User: The target is a DUF2249 domain-containing protein from Sulfobacillus thermosulfidooxidans.

Target sequence: MIIQKKVSQFPAKQRHWHLLEAFDNLAVGDTLILEANHNPAPFIHEFQQLRRGGMVQMDEEGPKRWIFRLIKLQEDSERPMPLL

Starting nanobody, numbered sequentially along the chain: EVQLVESGGGLVQPGGSLRLSCAASGFTFSSALMYWVRQAPGKGLEWVATINKKGDNTLYVDSVKGRFTISRDNAKKSLYLQMNSLRAEDTAVYYCARLPTYYEIRKGGGGLGDYRGQGTLVTVSS

The two are predicted to dock like this:
């Protein structure tokens, strides 16, 4: 399944936490496509540290719009959340 | 035009090793997530392994974990699969595949293996 959302549709407070939760709710084989109006590099770096069963593909690299995909290939047994 | 050309398949005994290669052209290889899929006789495509654009993050289907290693050389536009401790159930045509772009998905593309080469046959048999 492919799920597409805008980053702005997630609560601004603790946004990275909510984005990680959205990835965690994917089934294996699903993809979450995210559109952002800010560079997602901070989130992408954090995602790669905290989720080993997923991968990131950058499809559009700004400067006005970023489109990137979180691809769930395996379940993560440990799913830590970012430090606040 | 996008081209992916697999090589290195052959006949090998159980417990043996093979190294598959894939030559890529017609797209920006160093920006693409790449993967191997395989198709056993009379079966559908099965995902085997995936590697990110830098080559520093890899994932494998559980049945090959610890035996197979995916790697890439971006300067040579090449993808590799080292297969060790081969078993009869690894017998399949192996395909190198590119993840579809976002724009290809929106045009109705993007099935598993839609952007793959012609394949290379691996037969594991006594």
């Amino acid at each position: 399944m492919i799920i597409q959302k805008k980053v702005s549709q997630f609560p601004a407070k603790q946004r990275h936490w909510h984005l990680l939760e959205a990835f965690d709710n994917l089934a294996v084989g699903d993809t979450l496509i995210l559109e952002a109006n800010h560079n997602p590099a901070p989130f992408i770096h954090e995602f790669q540290q905290l989720r080993r069963g997923g991968m990131v593909q950058m499809d559009e690299e700004g400067p006005k719009r970023w489109i990137f995909r979180l691809i769930k290939l395996q379940e993560d047994s440990e799913r830590p959340m970012p430090l606040l | 035009e996008v081209q992916l050309v697999e090589s290195g398949g052959g006949l090998v005994q159980p417990g043996g090793s093979l190294r598959l290669s894939c030559a890529a052209s017609g797209f920006t290889f160093s920006s693409a997530l790449m993967y191997w899929v395989r198709q056993a006789p009379g079966k559908g495509l099965e995902w085997v392994a995936t590697i990110n654009k830098k080559g520093d993050n890899t994932l494998y289907v559980d049945s090959v974990k610890g035996r197979f290693t995916i790697s890439r050389d971006n300067a040579k536009k090449s993808l590799y699969l080292q297969m060790n401790s081969l078993r009869a159930e690894d017998t399949a045509v192996y395909y190198c595949a590119r993840l579809p772009t976002y724009y290809e998905i929106r045009k109705g593309g993007g099935g598993l293996g839609d952007y793959r080469g012609q394949g290379t046959l691996v037969t594991v048999s006594s």

Expert: Every structure and binding effect discussed here is a computational prediction, not a measurement.

User: Should the Leu59→Tyr + Leu99→Asp + Pro100→Tyr variant be expected to bind worse than its parent sequence, the starting nanobody?

Expert: Yes, it is predicted to bind worse, and in a different orientation. In CDR2, binder residue 59 trades target Gly53, Met55 and Leu73 for Ile71. In CDR3, Leu99 lies against target Gln57, Arg69 and Ile71, whereas Asp99 forms a salt bridge with Arg52. Binder residue 100 switches its backbone hydrogen bond from target Arg69 to Gln48. This step cannot apportion the loss among the mutations.

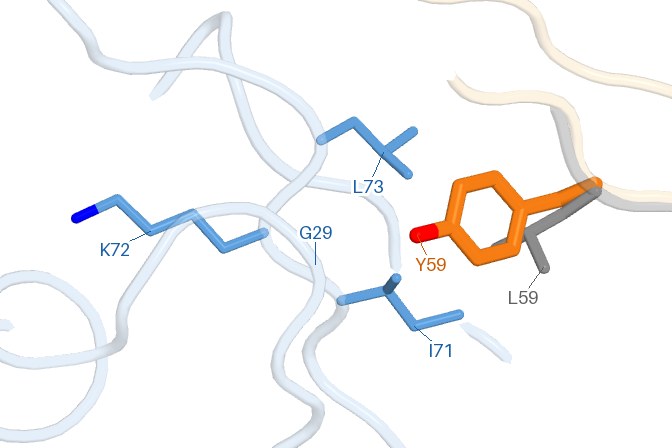
Leu59→Tyr near target Ile71 and Leu73, with the old binder laid onto the new pose (old side chain gray, new one orange, target residues blue). Here and below, any dashes link polar atoms that lie close in one sampled model; the text follows the consensus of the predictions, so the two can differ.

User: Would Leu33→Tyr, in CDR1, be considered an affinity-maturing change?

Expert: No, it erodes predicted affinity. Binder Leu33 touches target Met55 and makes a backbone hydrogen bond to Gln57. Tyrosine rests against both but lacks that bond. Binder Ser31 also loses its bond to target Gln57, and CDR2 loses some packing, which a new bond from binder Asp62 to target Gln74 apparently cannot offset.

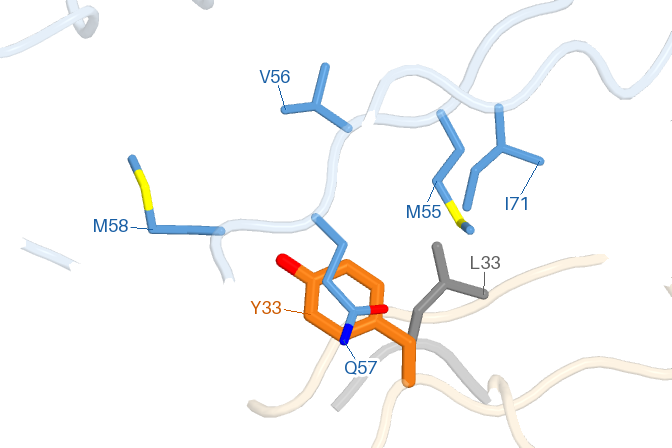
Leu33→Tyr beside target Met55, Val56 and Gln57.

User: Is the Tyr102→Asn variant modelled to bind more tightly or more loosely?

Expert: Far more loosely, with no reliable placement on the target. In the parent sequence, this CDR3 tyrosine covers target Ile33, Asp59 and Ile67 and hydrogen-bonds to Gln4. Asparagine is probably too small and polar to cover the two isoleucines.

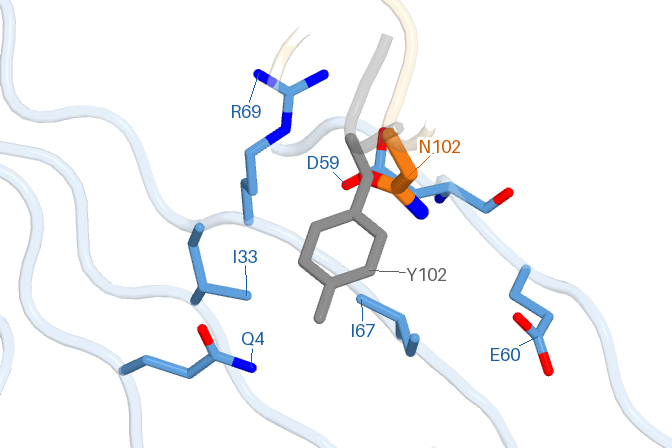
Tyr102→Asn laid onto the earlier pose, near target Gln4, Ile33 and Ile67.

User: Does Leu33→Trp + Asn57→Arg + Ile105→Leu weaken the interaction?

Expert: No, the computed interaction is essentially unaffected, so the parent sequence stays. Binder Trp33 still touches target Met55 and bonds to Gln57, and Leu105 meets target Ile2 and Arg69 as isoleucine does. Binder residue 57 leaves target Met55 for a hydrogen bond to Gln48. Other contacts come and go, and the flat result may hide opposing effects.

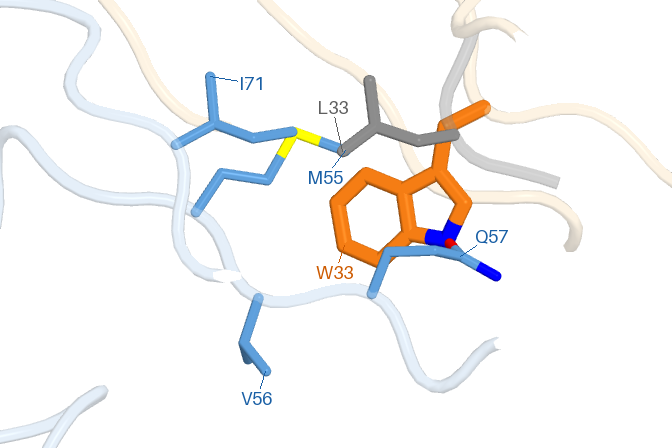
Leu33→Trp beside target Met55, Gln57 and Ile71.

User: Would Ile105→Arg make predicted binding weaker or stronger?

Expert: Much weaker, most likely, as no convincing complex is predicted. Binder Ile105, in CDR3, sits against target Ile2 and Arg69. Arginine would bring a positive charge up to both a hydrophobic side chain and another positive charge, a plausible reason for the loss.

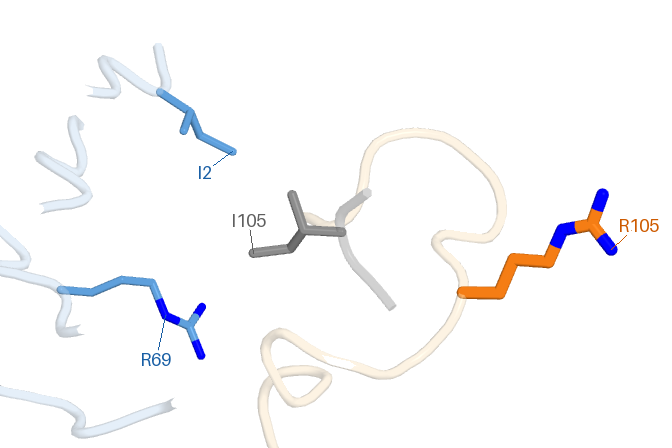
Ile105→Arg laid onto the earlier pose, beside target Ile2 and Arg69.

User: How would you classify Asn57→Arg alone: enhancing, neutral or detrimental?

Expert: Enhancing for predicted affinity, so it enters the parent sequence. In CDR2, Asn57 touches only target Met55. Arginine keeps that contact, lies along target Gln48 and hydrogen-bonds to the backbone of Gln48, Arg51 and Gly54. Its long reach and multiple donors suit backbone carbonyls, which seems to outweigh a lost bond between binder Tyr103 and target Glu60.

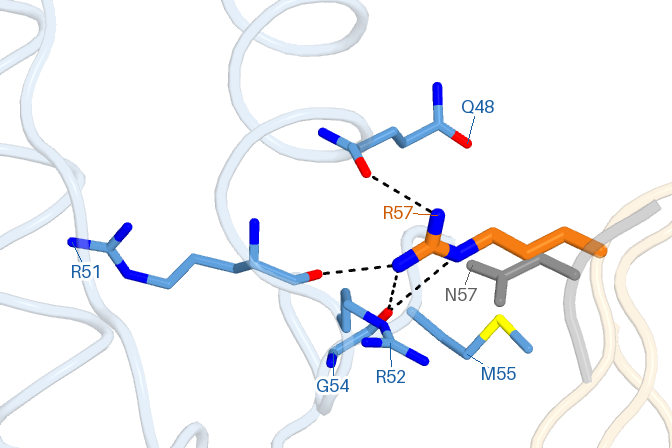
Asn57→Arg among target Gln48, Arg51, Gly54 and Met55.

User: Should Leu59→Tyr by itself be expected to bind worse than this new parent sequence?

Expert: Yes, far worse in the prediction. Tyrosine retains leucine's contacts with target Met55 and Leu73 but not Gly53. Binder Ser31 and Leu33 lose their backbone bonds to target Gln57, and binder Thr50 parts from target Leu73. The larger ring may keep the nanobody from seating closely.

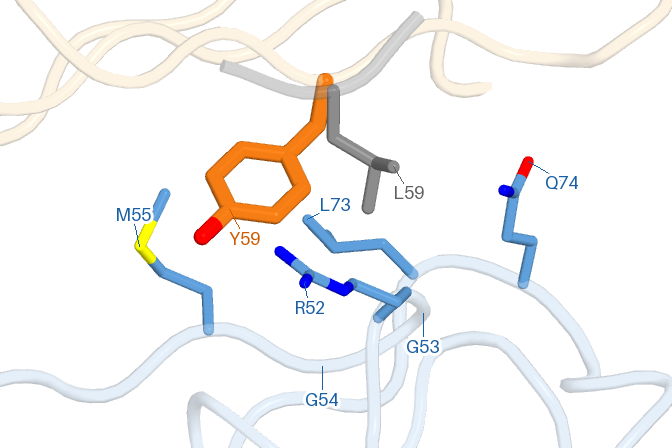
Leu59→Tyr beside target Gly53, Met55 and Leu73.

User: Would Ala32→Ser count as affinity-maturing?

Expert: Yes, it improves predicted affinity and is carried forward. Serine adds a hydroxyl to this CDR1 position, but either residue only grazes target Gln57, so the contacts do not explain the gain.

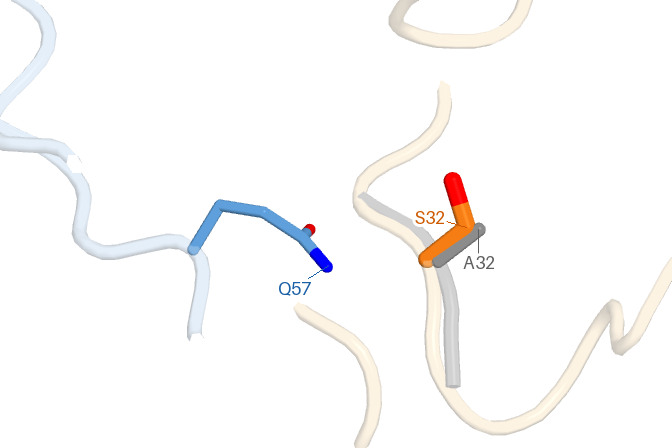
Ala32→Ser near target Gln57.

User: Does Leu59→Tyr + Leu99→Asn + Arg106→Val give tighter or looser modelled binding?

Expert: Much looser, and the prediction finds no dependable arrangement. In the parent sequence, Leu59 meets target Gly53, Met55 and Leu73, Leu99 meets target Gln57 and Ile71, and Arg106 has no lasting partner. Tyr59 is harmful alone and may suffice to explain this, leaving the cost of the other mutations unknown.

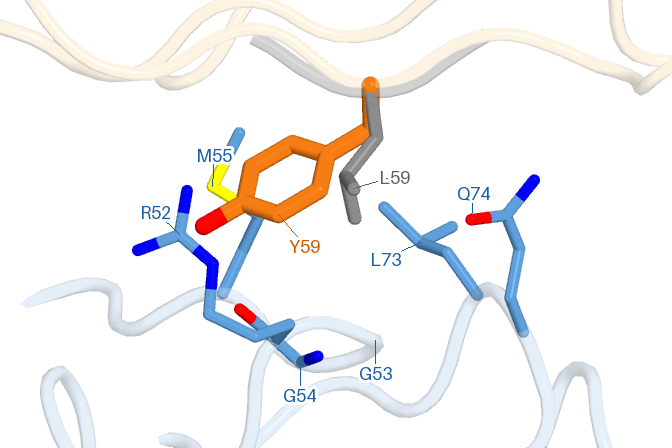
Leu59→Tyr laid onto the earlier pose, near target Gly53, Met55 and Leu73.

User: Does Arg57→Gln + Ile105→Gln + Gly109→Tyr weaken the interaction?

Expert: Yes, it greatly weakens the predicted interaction, leaving the binder's position uncertain. Glutamine probably cannot reproduce the bonds from binder Arg57 to the target backbone. At binder position 105, it puts a polar group where isoleucine meets target Ile2, Ile33 and Arg69. Gly109, in CDR3, has no consistent contact. The individual effects are not separated.

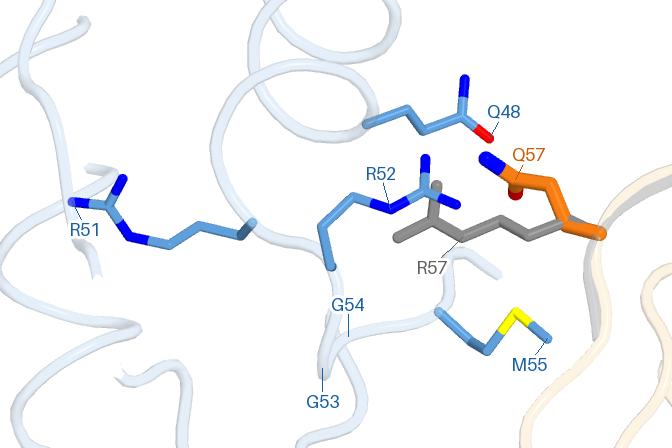
Arg57→Gln laid onto the earlier pose, near target Gln48, Arg51 and Gly54.

User: Would Thr50→Val + Tyr102→Leu + Ile105→Phe bind more weakly or more strongly?

Expert: More strongly, the prediction says, and all three join the parent sequence. In CDR2, Val50 keeps threonine's contacts with target Met55 and Leu73, offering these nonpolar residues a methyl in place of a hydroxyl. Binder Leu102 covers target Ile33, Asp59 and Ile67, as tyrosine does. Binder Phe105 keeps target Ile33 and exchanges Ile2 and Arg69 for Thr31, while binder Arg106 gains a hydrogen bond to target Gln4. No single mutation can take the credit from this step.

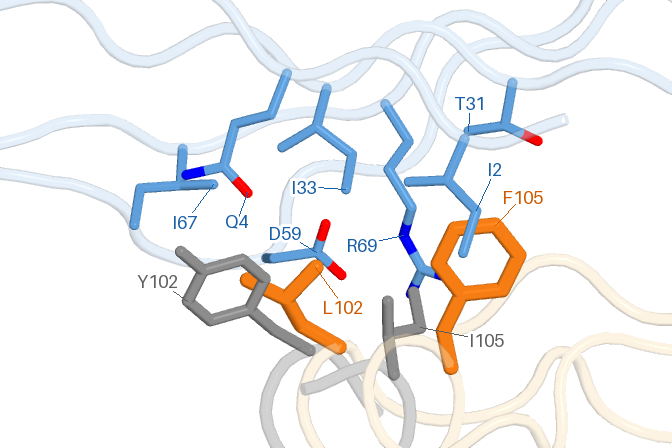
Tyr102→Leu and Ile105→Phe beside target Thr31, Ile33, Asp59 and Ile67.

User: Should we expect Val50→Ala + Leu59→Ile + Pro100→Leu to bind worse than the parent sequence?

Expert: Yes, it is computed to bind far worse. Binder Ala50 hardly reaches target Met55 and Leu73, and Ile59 gains target Gly54 but loses Leu73. Binder Leu100 preserves the backbone bond to target Arg69, though without proline's rigidity. Binder Tyr35 picks up target Leu73, while binder Leu33 stops resting against target Gln57. Thinner hydrophobic packing and a looser CDR3 could both contribute.

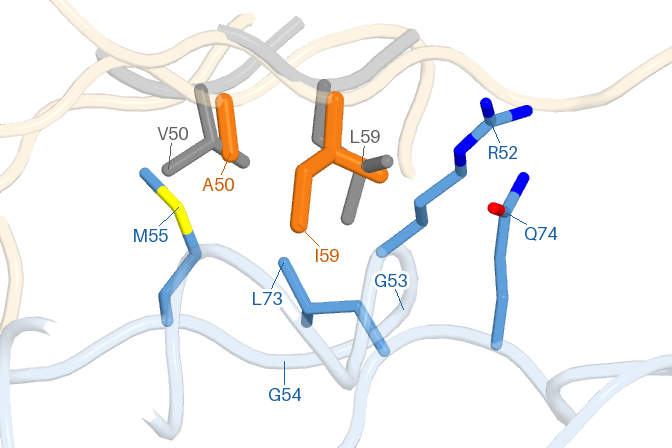
Leu59→Ile and Val50→Ala near target Gly54, Met55 and Leu73.

User: Is Leu33→Trp + Leu59→Tyr + Leu102→Tyr an affinity-maturing combination?

Expert: No, predicted affinity falls steeply, and no trustworthy complex emerges. Bulky rings replace three binder leucines: Leu33 on target Met55 and Gln57, Leu59 on the patch around Leu73, and Leu102 on the patch around Ile33. Given its effect alone, Tyr59 is a likely contributor.

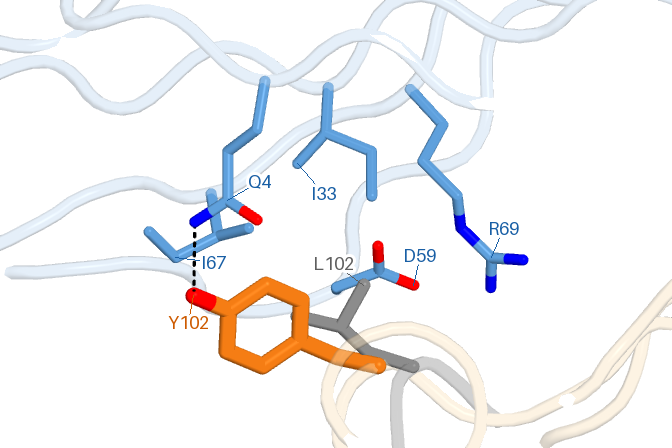
Leu102→Tyr near target Ile33, Asp59 and Ile67.

User: Does Leu59→Tyr alone weaken the interaction in the current parent sequence?

Expert: Yes, it sharply weakens the modelled interaction. Tyrosine stays on target Leu73 and Gln74 and adds a hydrogen bond to Gln74, but gives up Gly53 and Met55. The binder's framework also loses its hold on target Gln74, through both Trp47 packing and the Tyr60 backbone bond. Again, the ring appears to disturb contacts beyond its own.

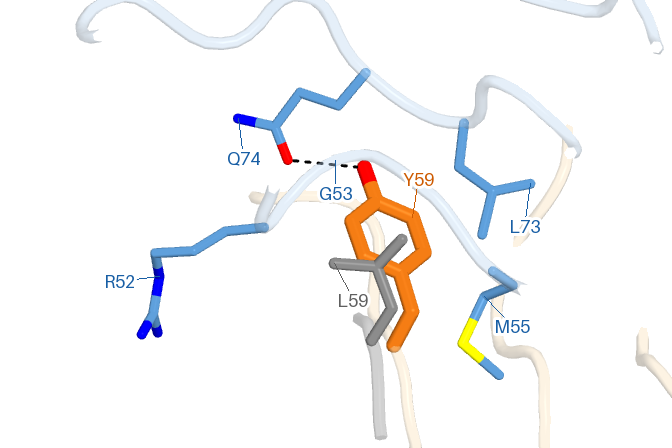
Leu59→Tyr beside target Met55, Leu73 and Gln74.

User: Would Phe105→Arg make binding weaker or stronger?

Expert: Much weaker, according to the prediction. The binder's phenylalanine lies on target Thr31 and Ile33, whereas arginine touches only Ile2. As with Ile105→Arg, a positive charge seems ill suited to this largely nonpolar strand surface near target Arg69.

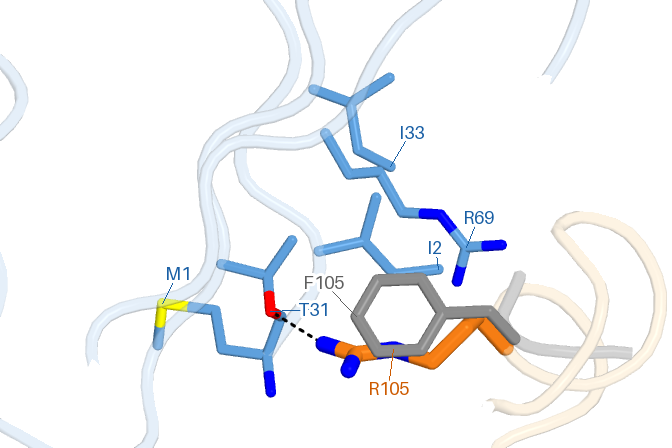
Phe105→Arg near target Ile2, Thr31, Ile33 and Arg69.

User: Is Leu102→Tyr by itself enhancing, neutral or detrimental?

Expert: Detrimental to predicted affinity. Tyrosine covers the same target Ile33, Asp59 and Ile67 and adds a hydrogen bond to Gln4. Binder Phe105 gains target Arg69, but binder Leu59 loses target Met55. This step isolates an advantage for leucine, perhaps because a compact hydrophobic fit matters more here than an extra polar bond.

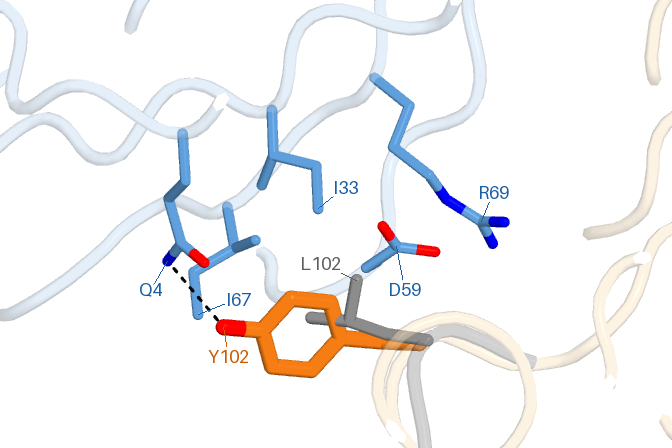
Leu102→Tyr beside target Gln4, Ile33, Asp59 and Ile67.

User: Should the Phe105→Ile variant be expected to bind worse?

Expert: No, it is predicted to bind about the same, and the parent sequence keeps Phe105. Isoleucine touches target Ile2 and Arg69 instead of Thr31 and Ile33, and binder Arg106 loses its bond to target Gln4. Either hydrophobic side chain seems to serve, each using different neighbours.

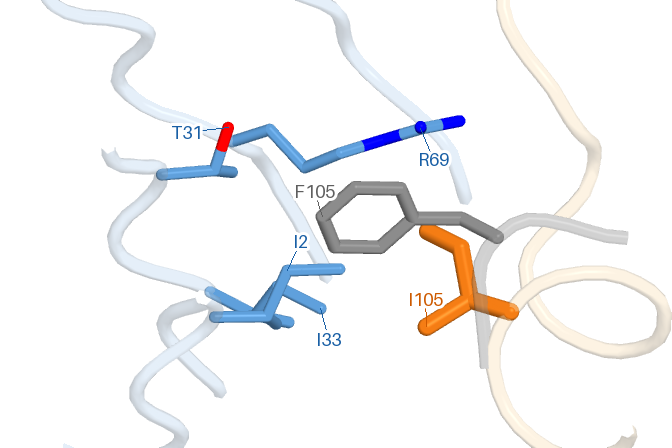
Phe105→Ile among target Ile2, Thr31, Ile33 and Arg69.

User: Does the Ser32→Asn + Leu33→Gly + Leu59→Gly variant bind more tightly or more loosely?

Expert: Far more loosely in the prediction, which yields no settled binding mode. Binder Ser32 only brushes target Gln57, but both leucines press on target Met55 and its surroundings. Glycine removes those side chains and makes the backbone more flexible, a likely cause, although no mutation is isolated.

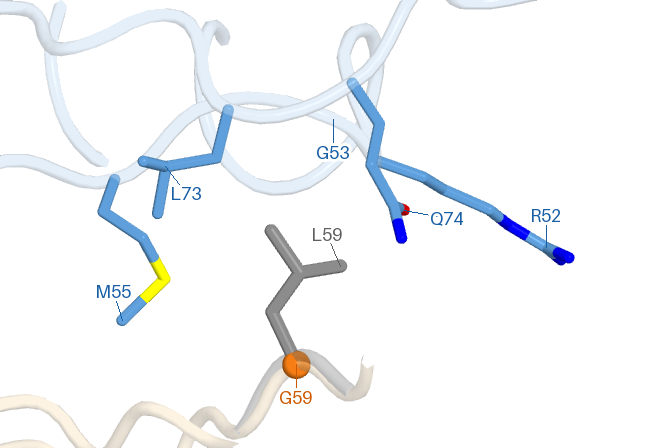
Leu59→Gly laid onto the earlier pose, near target Gly53, Met55 and Leu73.

User: Does Thr101→Trp weaken the interaction?

Expert: Yes, the computed interaction is much weaker. This CDR3 threonine scarcely meets target Arg69. With tryptophan, the nanobody docks differently, placing the ring against target Val56 and Met58. The original arrangement may have no room for so large a residue.

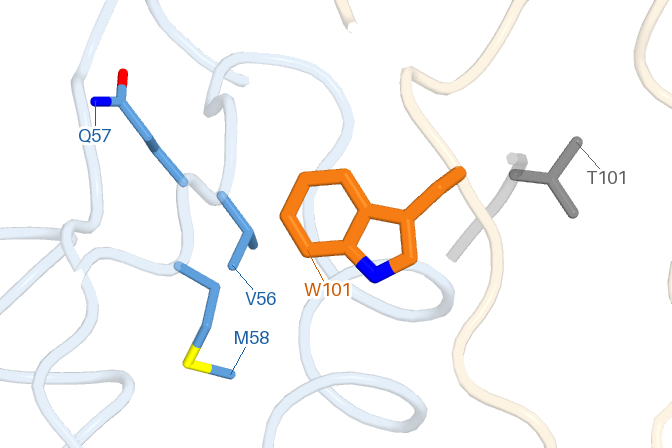
Thr101→Trp near target Val56, Gln57 and Met58, with the old binder laid onto the new pose.

User: Which design ranks best overall?

Expert: The one carrying Ala32→Ser + Thr50→Val + Asn57→Arg + Tyr102→Leu + Ile105→Phe. It is predicted to bind far better than the starting nanobody, with a confidently modelled interface.

Its sequence: EVQLVESGGGLVQPGGSLRLSCAASGFTFSSSLMYWVRQAPGKGLEWVAVINKKGDRTLYVDSVKGRFTISRDNAKKSLYLQMNSLRAEDTAVYYCARLPTLYEFRKGGGGLGDYRGQGTLVTVSS

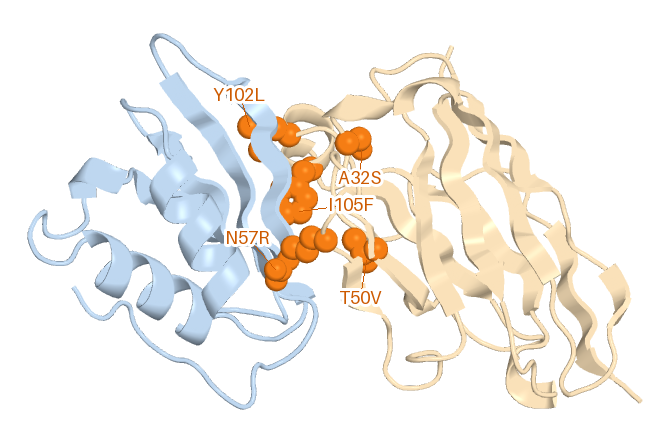
The whole final complex, with the target pale blue, the binder pale orange and side chains that differ from the start as orange spheres.

User: What does this target want from a binder?

Expert: The predictions favor close-fitting hydrophobic cover on two patches. Around target Met55 and Leu73, it comes from binder Leu33, Trp47, Val50 and Leu59. Around target Ile33, it comes from binder position 102, where leucine beats tyrosine, and position 105, where phenylalanine and isoleucine do about equally well. Between the patches, binder Leu99 lies against target Gln57, Arg69 and Ile71.

The favored polar contacts mostly involve backbone. Binder Arg57 reaches the main chain of target Gln48, Arg51 and Gly54. Backbone hydrogen bonds also link binder Ser31 and Leu33 to target Gln57, Tyr60 to target Gln74, and Pro100 to target Arg69. Serine is preferred to alanine at binder position 32, for no evident structural reason.

On the binder, the predictions argue against tyrosine at 33 and especially 59, asparagine at 102, arginine at 105 and tryptophan at 101. They also caution against choosing a side chain just for an added hydrogen bond, since tyrosine can gain one at 59 or 102 and still rank below leucine.